The site on ureidoglycolate hydrolase from Bacillales poses a problem of mixed chemistry: acidic and basic side chains lie among hydrophobic ones, across helix, strand and loop. The nanobody binder has to cover this surface without leaving polar groups buried and unpaired. Every structure and binding outcome described here is computed, not measured.

Target sequence: MHIQLQNITEESFAPYGTIIALNPDSTERFQVVLAEEDVPGWRIAVSNLTNKRTVKSLGMHPNTRESFEPLCGIAVIVVATKDEPDKIQSFLLDKPICLFKDTWHQLIALSEIASVKIIENANDIESNGHILAQEFKVGLIGE

Starting nanobody: EVQLVESGGGLVQAGGSLRLSCVASGIDGLKYEYAWYRQPPGNERDWVATIKFSSTYYADSVKGRFTVSRDNAKNTLYLQMNSLEPEDTATYYCWDANRYIWGQGTLVTVSS

Computed backbone of the complex, before any changes:
């Protein structure tokens, strides 16, 4: 099966996470996008993604936020809400975002290689997996 | 402890208006991102509206009819719902995206 690639907008991405960007309606030079108290440390990681264009499974973390910032190449993030893991949406990861806790996700590259920066809790990360009922291919419009 | 409590739900005729309130306790002001969701009977929760700083965003189904706002001095998030339709019948929840906290919900029933 194929899923169509979407752009990340405040409306399209609202159920899945927060866009890390300046608020266009604010004149404040310094803007805190989100903040979380009492985290068990935080870490910065980088993930290398390869061009597979297929999605078979999703991961989810109920107890940490996870931000993704595109670094190199062209990355895609595939997401679903907690209660509907098989209702996936595919987004071009062209800007930094932070997933809500409990958001099902998977990353792939559209370029041969892509990399993303990740910020999350340093410790005590619970991970859940979901195997999709069908394998999905992520394609550009017309593929 | 941070808690969100919605109120203002009830029965309203189609075409009518209703204002929901969500009072937050245990915090100093409504900062960052807050949202309203709704759960129609027998269905999953659907996103309705988000407020981030001074910007507001709406699902297509409510654009032009609903307005989200907040009063940080009262720790209260509002949803003004105008031109209500039977399809707006749902339990409405407020959501603190930063703390990952849901309210208990308030039922809105729109009669034809």
């Amino acid at each position: 099966m194929h899923i169509q690639l979407q752009n990340i907008t405040e409306e399209s991405f609202a159920p899945y996470g927060t866009i890390i960007a300046l608020n266009p309606d604010s004149t404040e030079r310094f803007q805190v996008v989100l903040a979380e108290e009492d985290v068990p440390g935080w870490r910065i990681a980088v993930s290398n993604l390869t061009n597979k264009r297929t999605v078979k499974s999703l991961g989810m973390h109920p107890n940490t936020r996870e931000s993704f910032e595109p670094l190199c190449g062209i990355a895609v993030i595939v997401v679903a809400t907690k209660d509907e893991p098989d209702k996936i949406q595919s987004f071009l990861l062209d800007k930094p975002i932070c997933l809500f806790k409990d958001t099902w996700h998977q990353l792939i590259a559209l370029s041969e290689i892509a990399s993303v920066k990740i910020i999350e809790n340093a410790n005590d990360i619970e991970s859940n997996g979901h195997i999709l009922a069908q394998e999905f291919k992520v394609g550009l419009i017309g593929e | 402890e941070v808690q969100l409590v919605e109120s203002g739900g009830g029965l309203v005729q189609a075409g009518g208006s209703l204002r929901l309130s969500c009072v937050a306790s245990g915090i100093d002001g409504l900062k960052y991102e807050y949202a309203w969701y709704r759960q129609p009977p027998g269905n999953e929760r659907d996103w309705v509206a988000t407020i981030k700083f001074s910007s507001t965003y709406y699902a297509d189904s409510v654009k032009g009819r609903f307005t989200v706002s907040r009063d940080n001095a009262k720790n209260t998030l509002y949803l003004q719902m105008n031109s209500l339709e039977p399809e707006d019948t749902a339990t409405y929840y407020c959501w603190d995206a930063n703390r990952y906290i849901w309210g208990q919900g308030t039922l809105v029933t729109v009669s034809s």

Residues are numbered sequentially along each chain, without an antibody numbering scheme.

## Round 1: position 33

As a result of p.Glu33Lys in CDR1, predicted affinity drops sharply. The binder's Glu33 hydrogen-bonds to target Thr18 and lies against target Phe100. With lysine, the complex cannot be modelled reliably, plausibly because the edit reverses the charge and removes a hydrogen-bond acceptor. The starting sequence remains the working design.

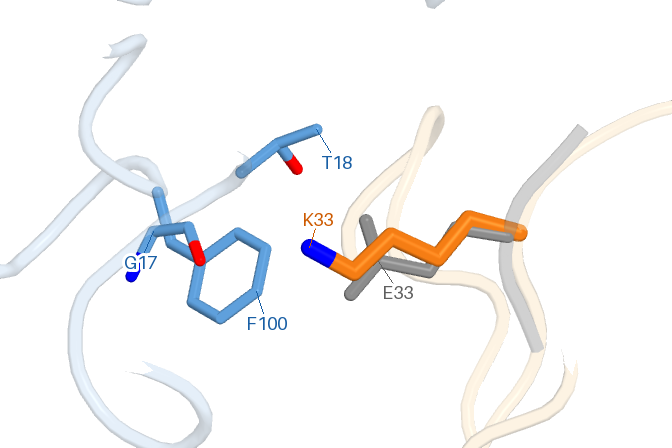
p.Glu33Lys overlaid on the earlier pose near target Thr18 and Phe100, with the old side chain gray, the new one orange and target residues blue. Only one of the repeated predictions is pictured each time, with dashes for its possible hydrogen bonds; the text follows the consensus of the predictions, so the two can differ.

## Round 2: positions 32 and 99

Against the working design, p.Tyr32Arg/p.Arg99His is predicted to bind worse. In CDR1, Tyr32 covers target Val32, Leu34 and Ala35, while Arg99 in CDR3 only grazes target Arg65. The variant has no dependable placement. A charge on that hydrophobic patch may be costly, but the edits cannot be separated, and neither is kept.

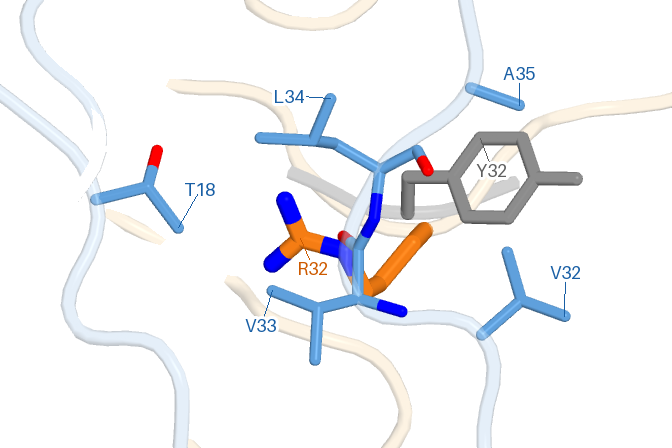
p.Tyr32Arg overlaid on the earlier pose beside target Val32, Leu34 and Ala35.

## Round 3: position 100

The binder receives p.Tyr100Asn in CDR3, and the outcome is a large improvement in predicted binding. Tyrosine rests against target Lys101 and Asp102, hydrogen-bonding to the Lys101 backbone and to Asp102. Asparagine retains only the bond to Asp102, and the pose shifts.

Binder Lys31 gains a salt bridge to target Glu37, Trp47 reaches target Glu10, and Phe53 trades target Asn23 for Leu34. Binder Tyr32 leaves target Val32, and Glu44 leaves target Glu84. The smaller side chain may let the whole nanobody settle more favorably. This becomes the working design.

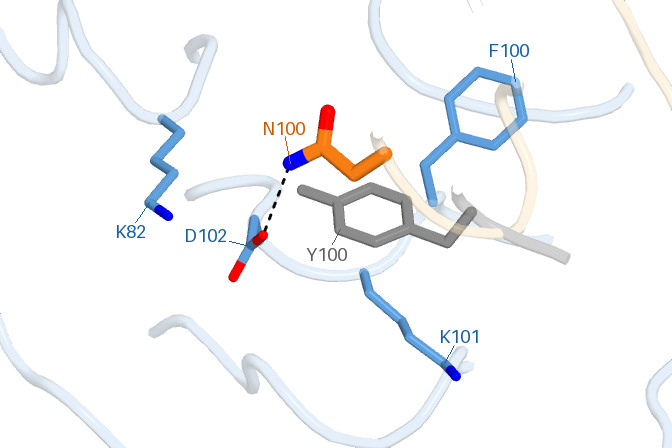
p.Tyr100Asn with target Phe100, Lys101 and Asp102.

## Round 4: position 57

With p.Tyr57Ser in CDR2, predicted affinity rises. Tyrosine merely leans on target Glu10, whereas serine keeps the contact and adds a hydrogen bond, its short reach apparently suiting the carboxylate. Binder Phe53 loses contact with target Val33, and Ser55 loses its bond to target Asn23, yet the edit carries forward.

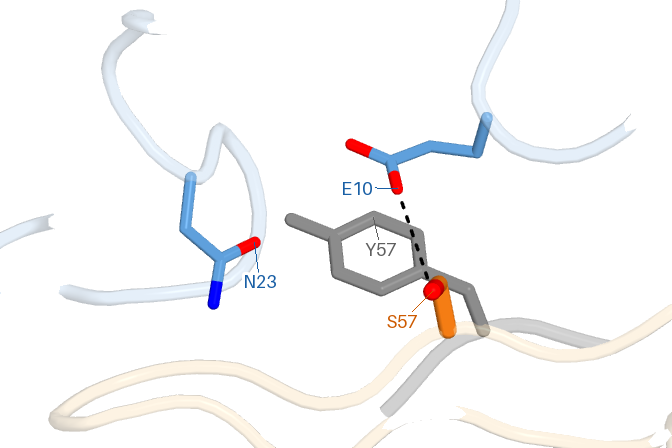
p.Tyr57Ser with target Glu10 and Asn23.

## Round 5: position 32

Compared with the working design, p.Tyr32Met is far worse in predicted binding. The binder's Tyr32 now touches target Ala35 and Glu37 and hydrogen-bonds to the latter. Methionine lies instead along target Val32, Leu34 and Ala35. Its hydrophobic contacts seem a poor substitute for the ring and hydroxyl, and tyrosine stays.

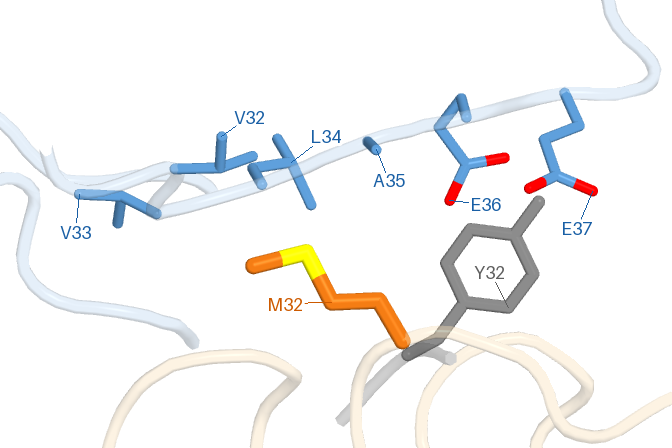
p.Tyr32Met beside the target stretch from Val32 to Glu37.

## Round 6: positions 54 and 57

CDR2 receives p.Ser54Phe/p.Ser57Tyr, and predicted binding declines. Phe54 keeps the main-chain bond to target Asn23 but exchanges serine's bond to the target Val32 backbone for contact with Glu28, Gln31 and Val32. Tyr57 gives up the hydrogen bond to target Glu10, and binder Asp60 loses its main-chain bond to target Glu11. Reversing round 4 could explain the decline alone, so the effect of Phe54 is uncertain. Both edits are dropped.

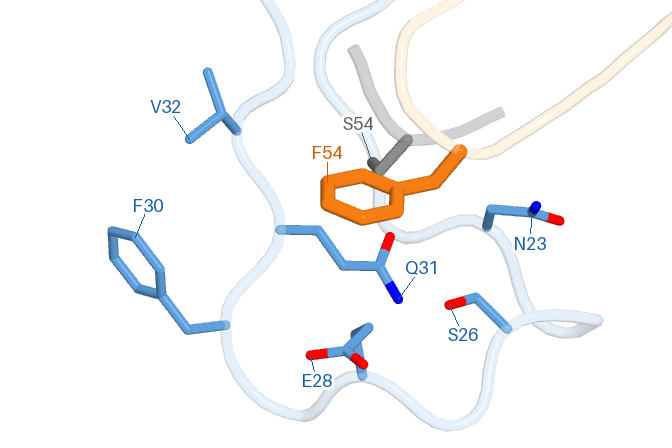
p.Ser54Phe with target Asn23, Glu28, Gln31 and Val32.

## Round 7: position 97

Following p.Ala97Asp in CDR3, much of the predicted affinity is lost. Alanine's methyl group sits against target Phe100, and the aspartate variant yields no trustworthy pose. A carboxylate pressed against an aromatic ring probably sheds water without adequate compensation, even with target Arg65 nearby. Alanine stays.

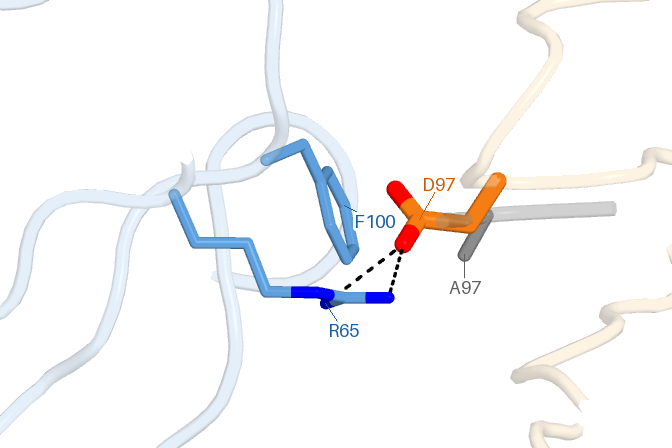
p.Ala97Asp with target Arg65 and Phe100.

## Round 8: positions 52 and 59

Relative to the working design, p.Lys52Arg/p.Ala59Ser in CDR2 is predicted to bind less well. Arginine preserves lysine's salt bridge to target Glu10 and its contact with Thr18. Position 59 only skims target Glu11 with either residue, and binder Glu33 gains a salt bridge to target Arg65. These contacts do not explain the decline. Neither edit is retained.

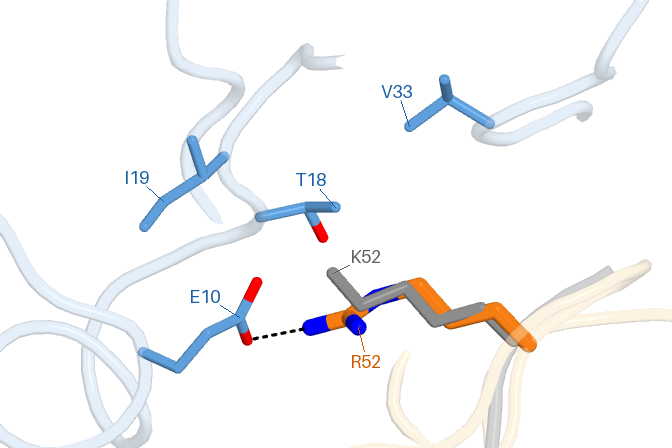
p.Lys52Arg with target Glu10 and Thr18.

## Round 9: positions 32 and 33

CDR1 receives p.Tyr32Phe/p.Glu33Ile, and predicted binding falls steeply. Phe32 still touches target Ala35 and Glu37, and Ile33 touches target Thr18 and Phe100, but the hydrogen bonds to Glu37 and Thr18 disappear. A new bond from binder Lys52 to Thr18 does not appear to compensate. The polar groups likely matter, although their separate shares are unknown. The pair is discarded.

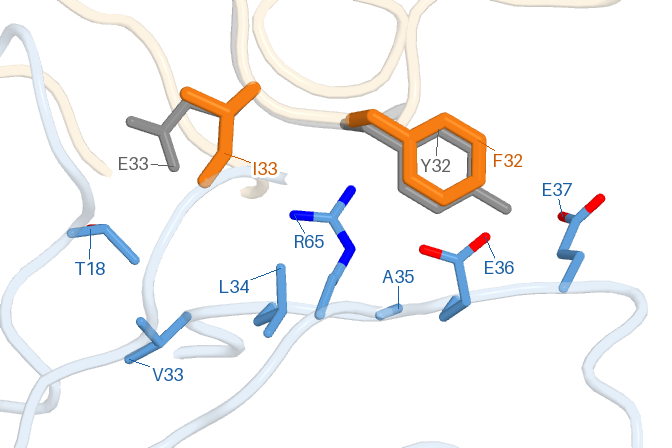
p.Tyr32Phe/p.Glu33Ile with target Thr18, Ala35 and Glu37.

## Round 10: position 53

With p.Phe53Val in CDR2, predicted affinity is essentially unchanged. Phenylalanine covers target Val32, Leu34 and Ala35, while valine reaches only Val32 and Leu34. A smaller hydrophobic group seems sufficient here, but the working design keeps phenylalanine.

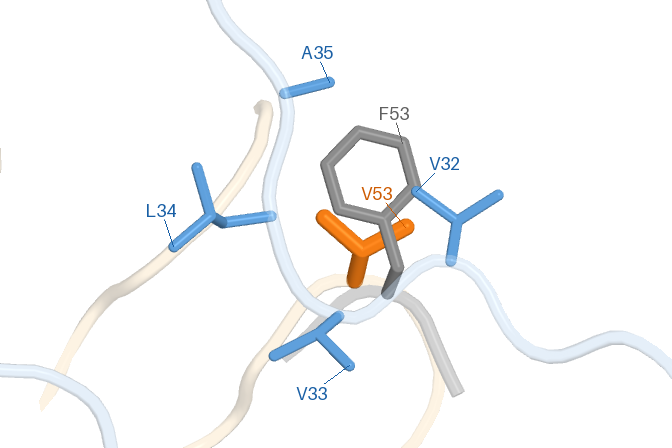
p.Phe53Val with target Val32, Leu34 and Ala35.

## Round 11: position 53

Set against the working design, p.Phe53Asp is predicted to be far worse. Phenylalanine's fit against target Val32, Leu34 and Ala35 gives way to a complex with no reliable arrangement. Since valine is tolerated, the likely problem is charge on a nonpolar patch more than lost size. Phe53 stays.

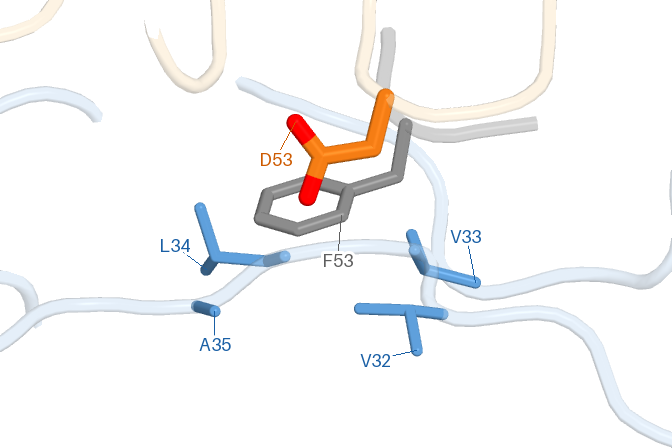
p.Phe53Asp with target Val32, Leu34 and Ala35.

## Round 12: position 54

The binder receives p.Ser54Gln in CDR2, with no appreciable change in predicted binding. Like serine, glutamine bonds to the target Val32 backbone and, through its own main chain, to target Asn23. The position seems to have room for a longer polar side chain. Serine remains in place.

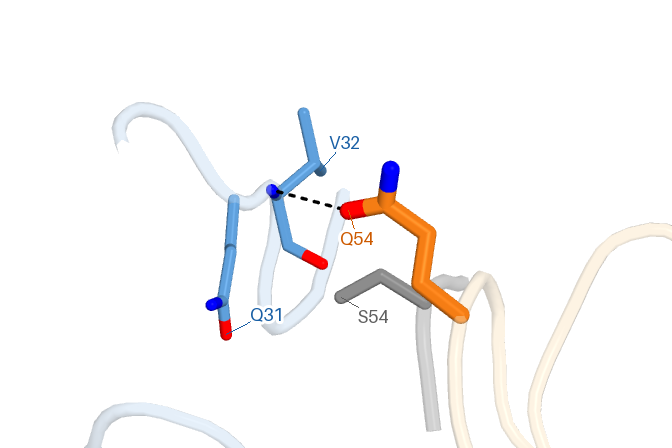
p.Ser54Gln with target Gln31 and Val32.

## Round 13: position 57

As a result of p.Ser57His, predicted affinity falls. Like tyrosine, histidine touches target Glu10 without serine's hydrogen bond, which suggests that rings suit this spot poorly. Binder Trp95 gains contact with target Pro15, but Asn100 loses its bond to target Asp102. Binder Asp60 loses both its main-chain bond to target Glu11 and their like-charge proximity. The edit is set aside.

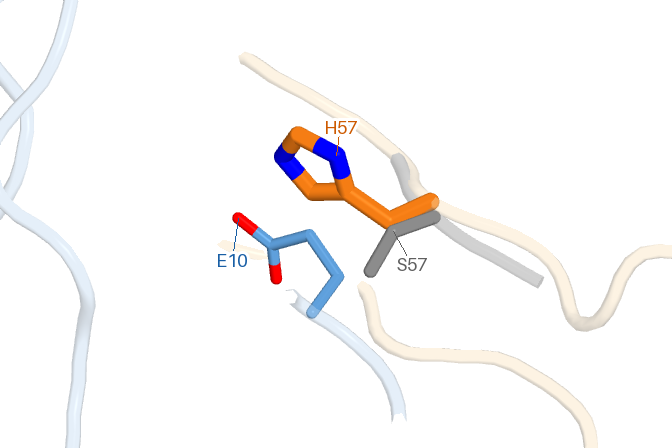
p.Ser57His with target Glu10.

## Round 14: positions 54 and 55

Compared with the working design, p.Ser54Asn/p.Ser55Arg in CDR2 is predicted to bind better. Asn54 keeps the main-chain bond to target Asn23 and replaces the Val32 bond with bonds to target Gln31 and the Ala21 backbone, while nestling against Gln31 and Val33. Arg55 retains serine's contact with target Asn23 and extends to a salt bridge with Glu10. Binder Phe53 also regains target Val33. Either edit could supply the gain, and both enter the working design.

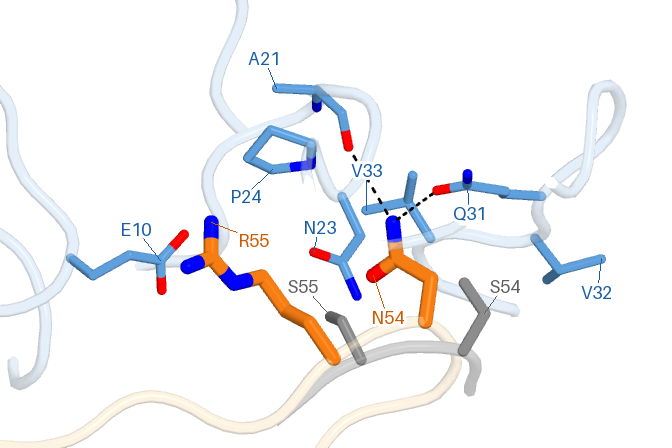
p.Ser54Asn/p.Ser55Arg with target Glu10, Ala21, Asn23, Gln31 and Val33.

## Round 15: positions 55 and 57

CDR2 receives p.Arg55Glu/p.Ser57Gly, and the outcome is a large decline in predicted binding. Glu55 still touches target Asn23 but puts a negative charge beside Glu10 in place of the salt bridge. Gly57 loses serine's hydrogen bond and scarcely reaches Glu10, and binder Lys52 loses its salt bridge there too. Binder Tyr32 gains contact with target Glu36 and a bond to the Glu37 backbone. The collapse of the interactions around Glu10 probably outweighs this, and both edits are dropped.

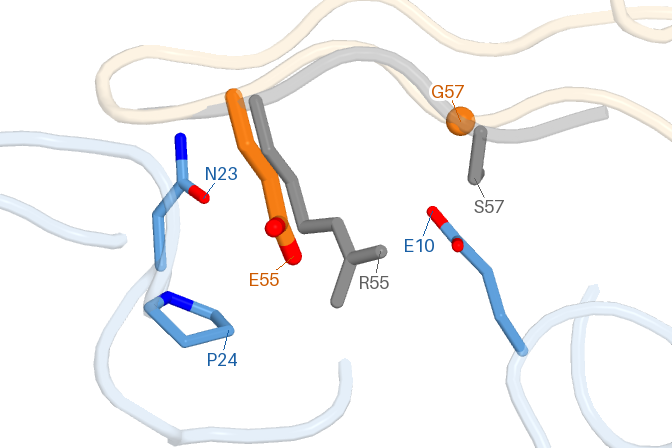
p.Arg55Glu/p.Ser57Gly with target Glu10 and Asn23.

## The resulting design

The best design carries p.Ser54Asn/p.Ser55Arg/p.Tyr57Ser/p.Tyr100Asn. It is predicted to bind far better than the starting nanobody, with a confidently modelled interface.

Final sequence: EVQLVESGGGLVQAGGSLRLSCVASGIDGLKYEYAWYRQPPGNERDWVATIKFNRTSYADSVKGRFTVSRDNAKNTLYLQMNSLEPEDTATYYCWDANRNIWGQGTLVTVSS

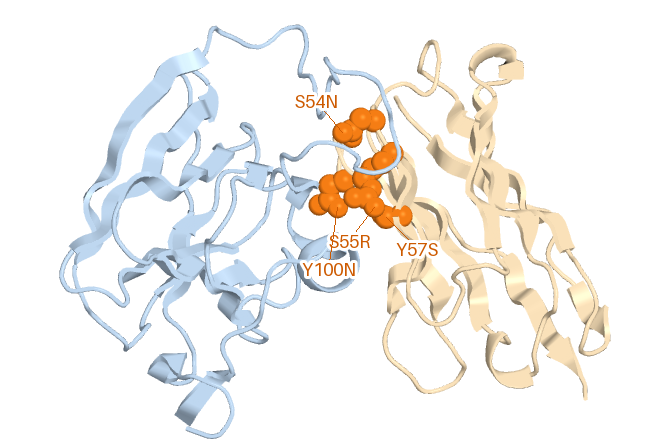
The whole final complex, with the target pale blue, the binder pale orange and side chains that differ from the start as orange spheres.

## What this target wants

The predictions favor positive charges and hydrogen-bond donors around target Glu10, supplied by binder Lys52, Arg55 and the small Ser57. Next to them, they favor a hydrophobic residue at binder position 53 over target Val32 and Leu34, and accommodate a neutral polar residue at 54.

In CDR1, the favored arrangement pairs Lys31 and Tyr32 with target Glu37, and Glu33 with target Thr18. In CDR3, Trp95 and Ala97 give target Phe100 nonpolar neighbors, and Asn100 is preferred to the bulkier tyrosine beside target Asp102. Framework Trp47 covers target Glu10, Glu11 and Ala14, though no edit tests it.

The predictions disfavor aspartate at binder positions 53 and 97, lysine at 33, methionine at 32 and rings at 57. They also disfavor stripping the polar groups from 32 and 33 together, or combining an acid at 55 with glycine at 57.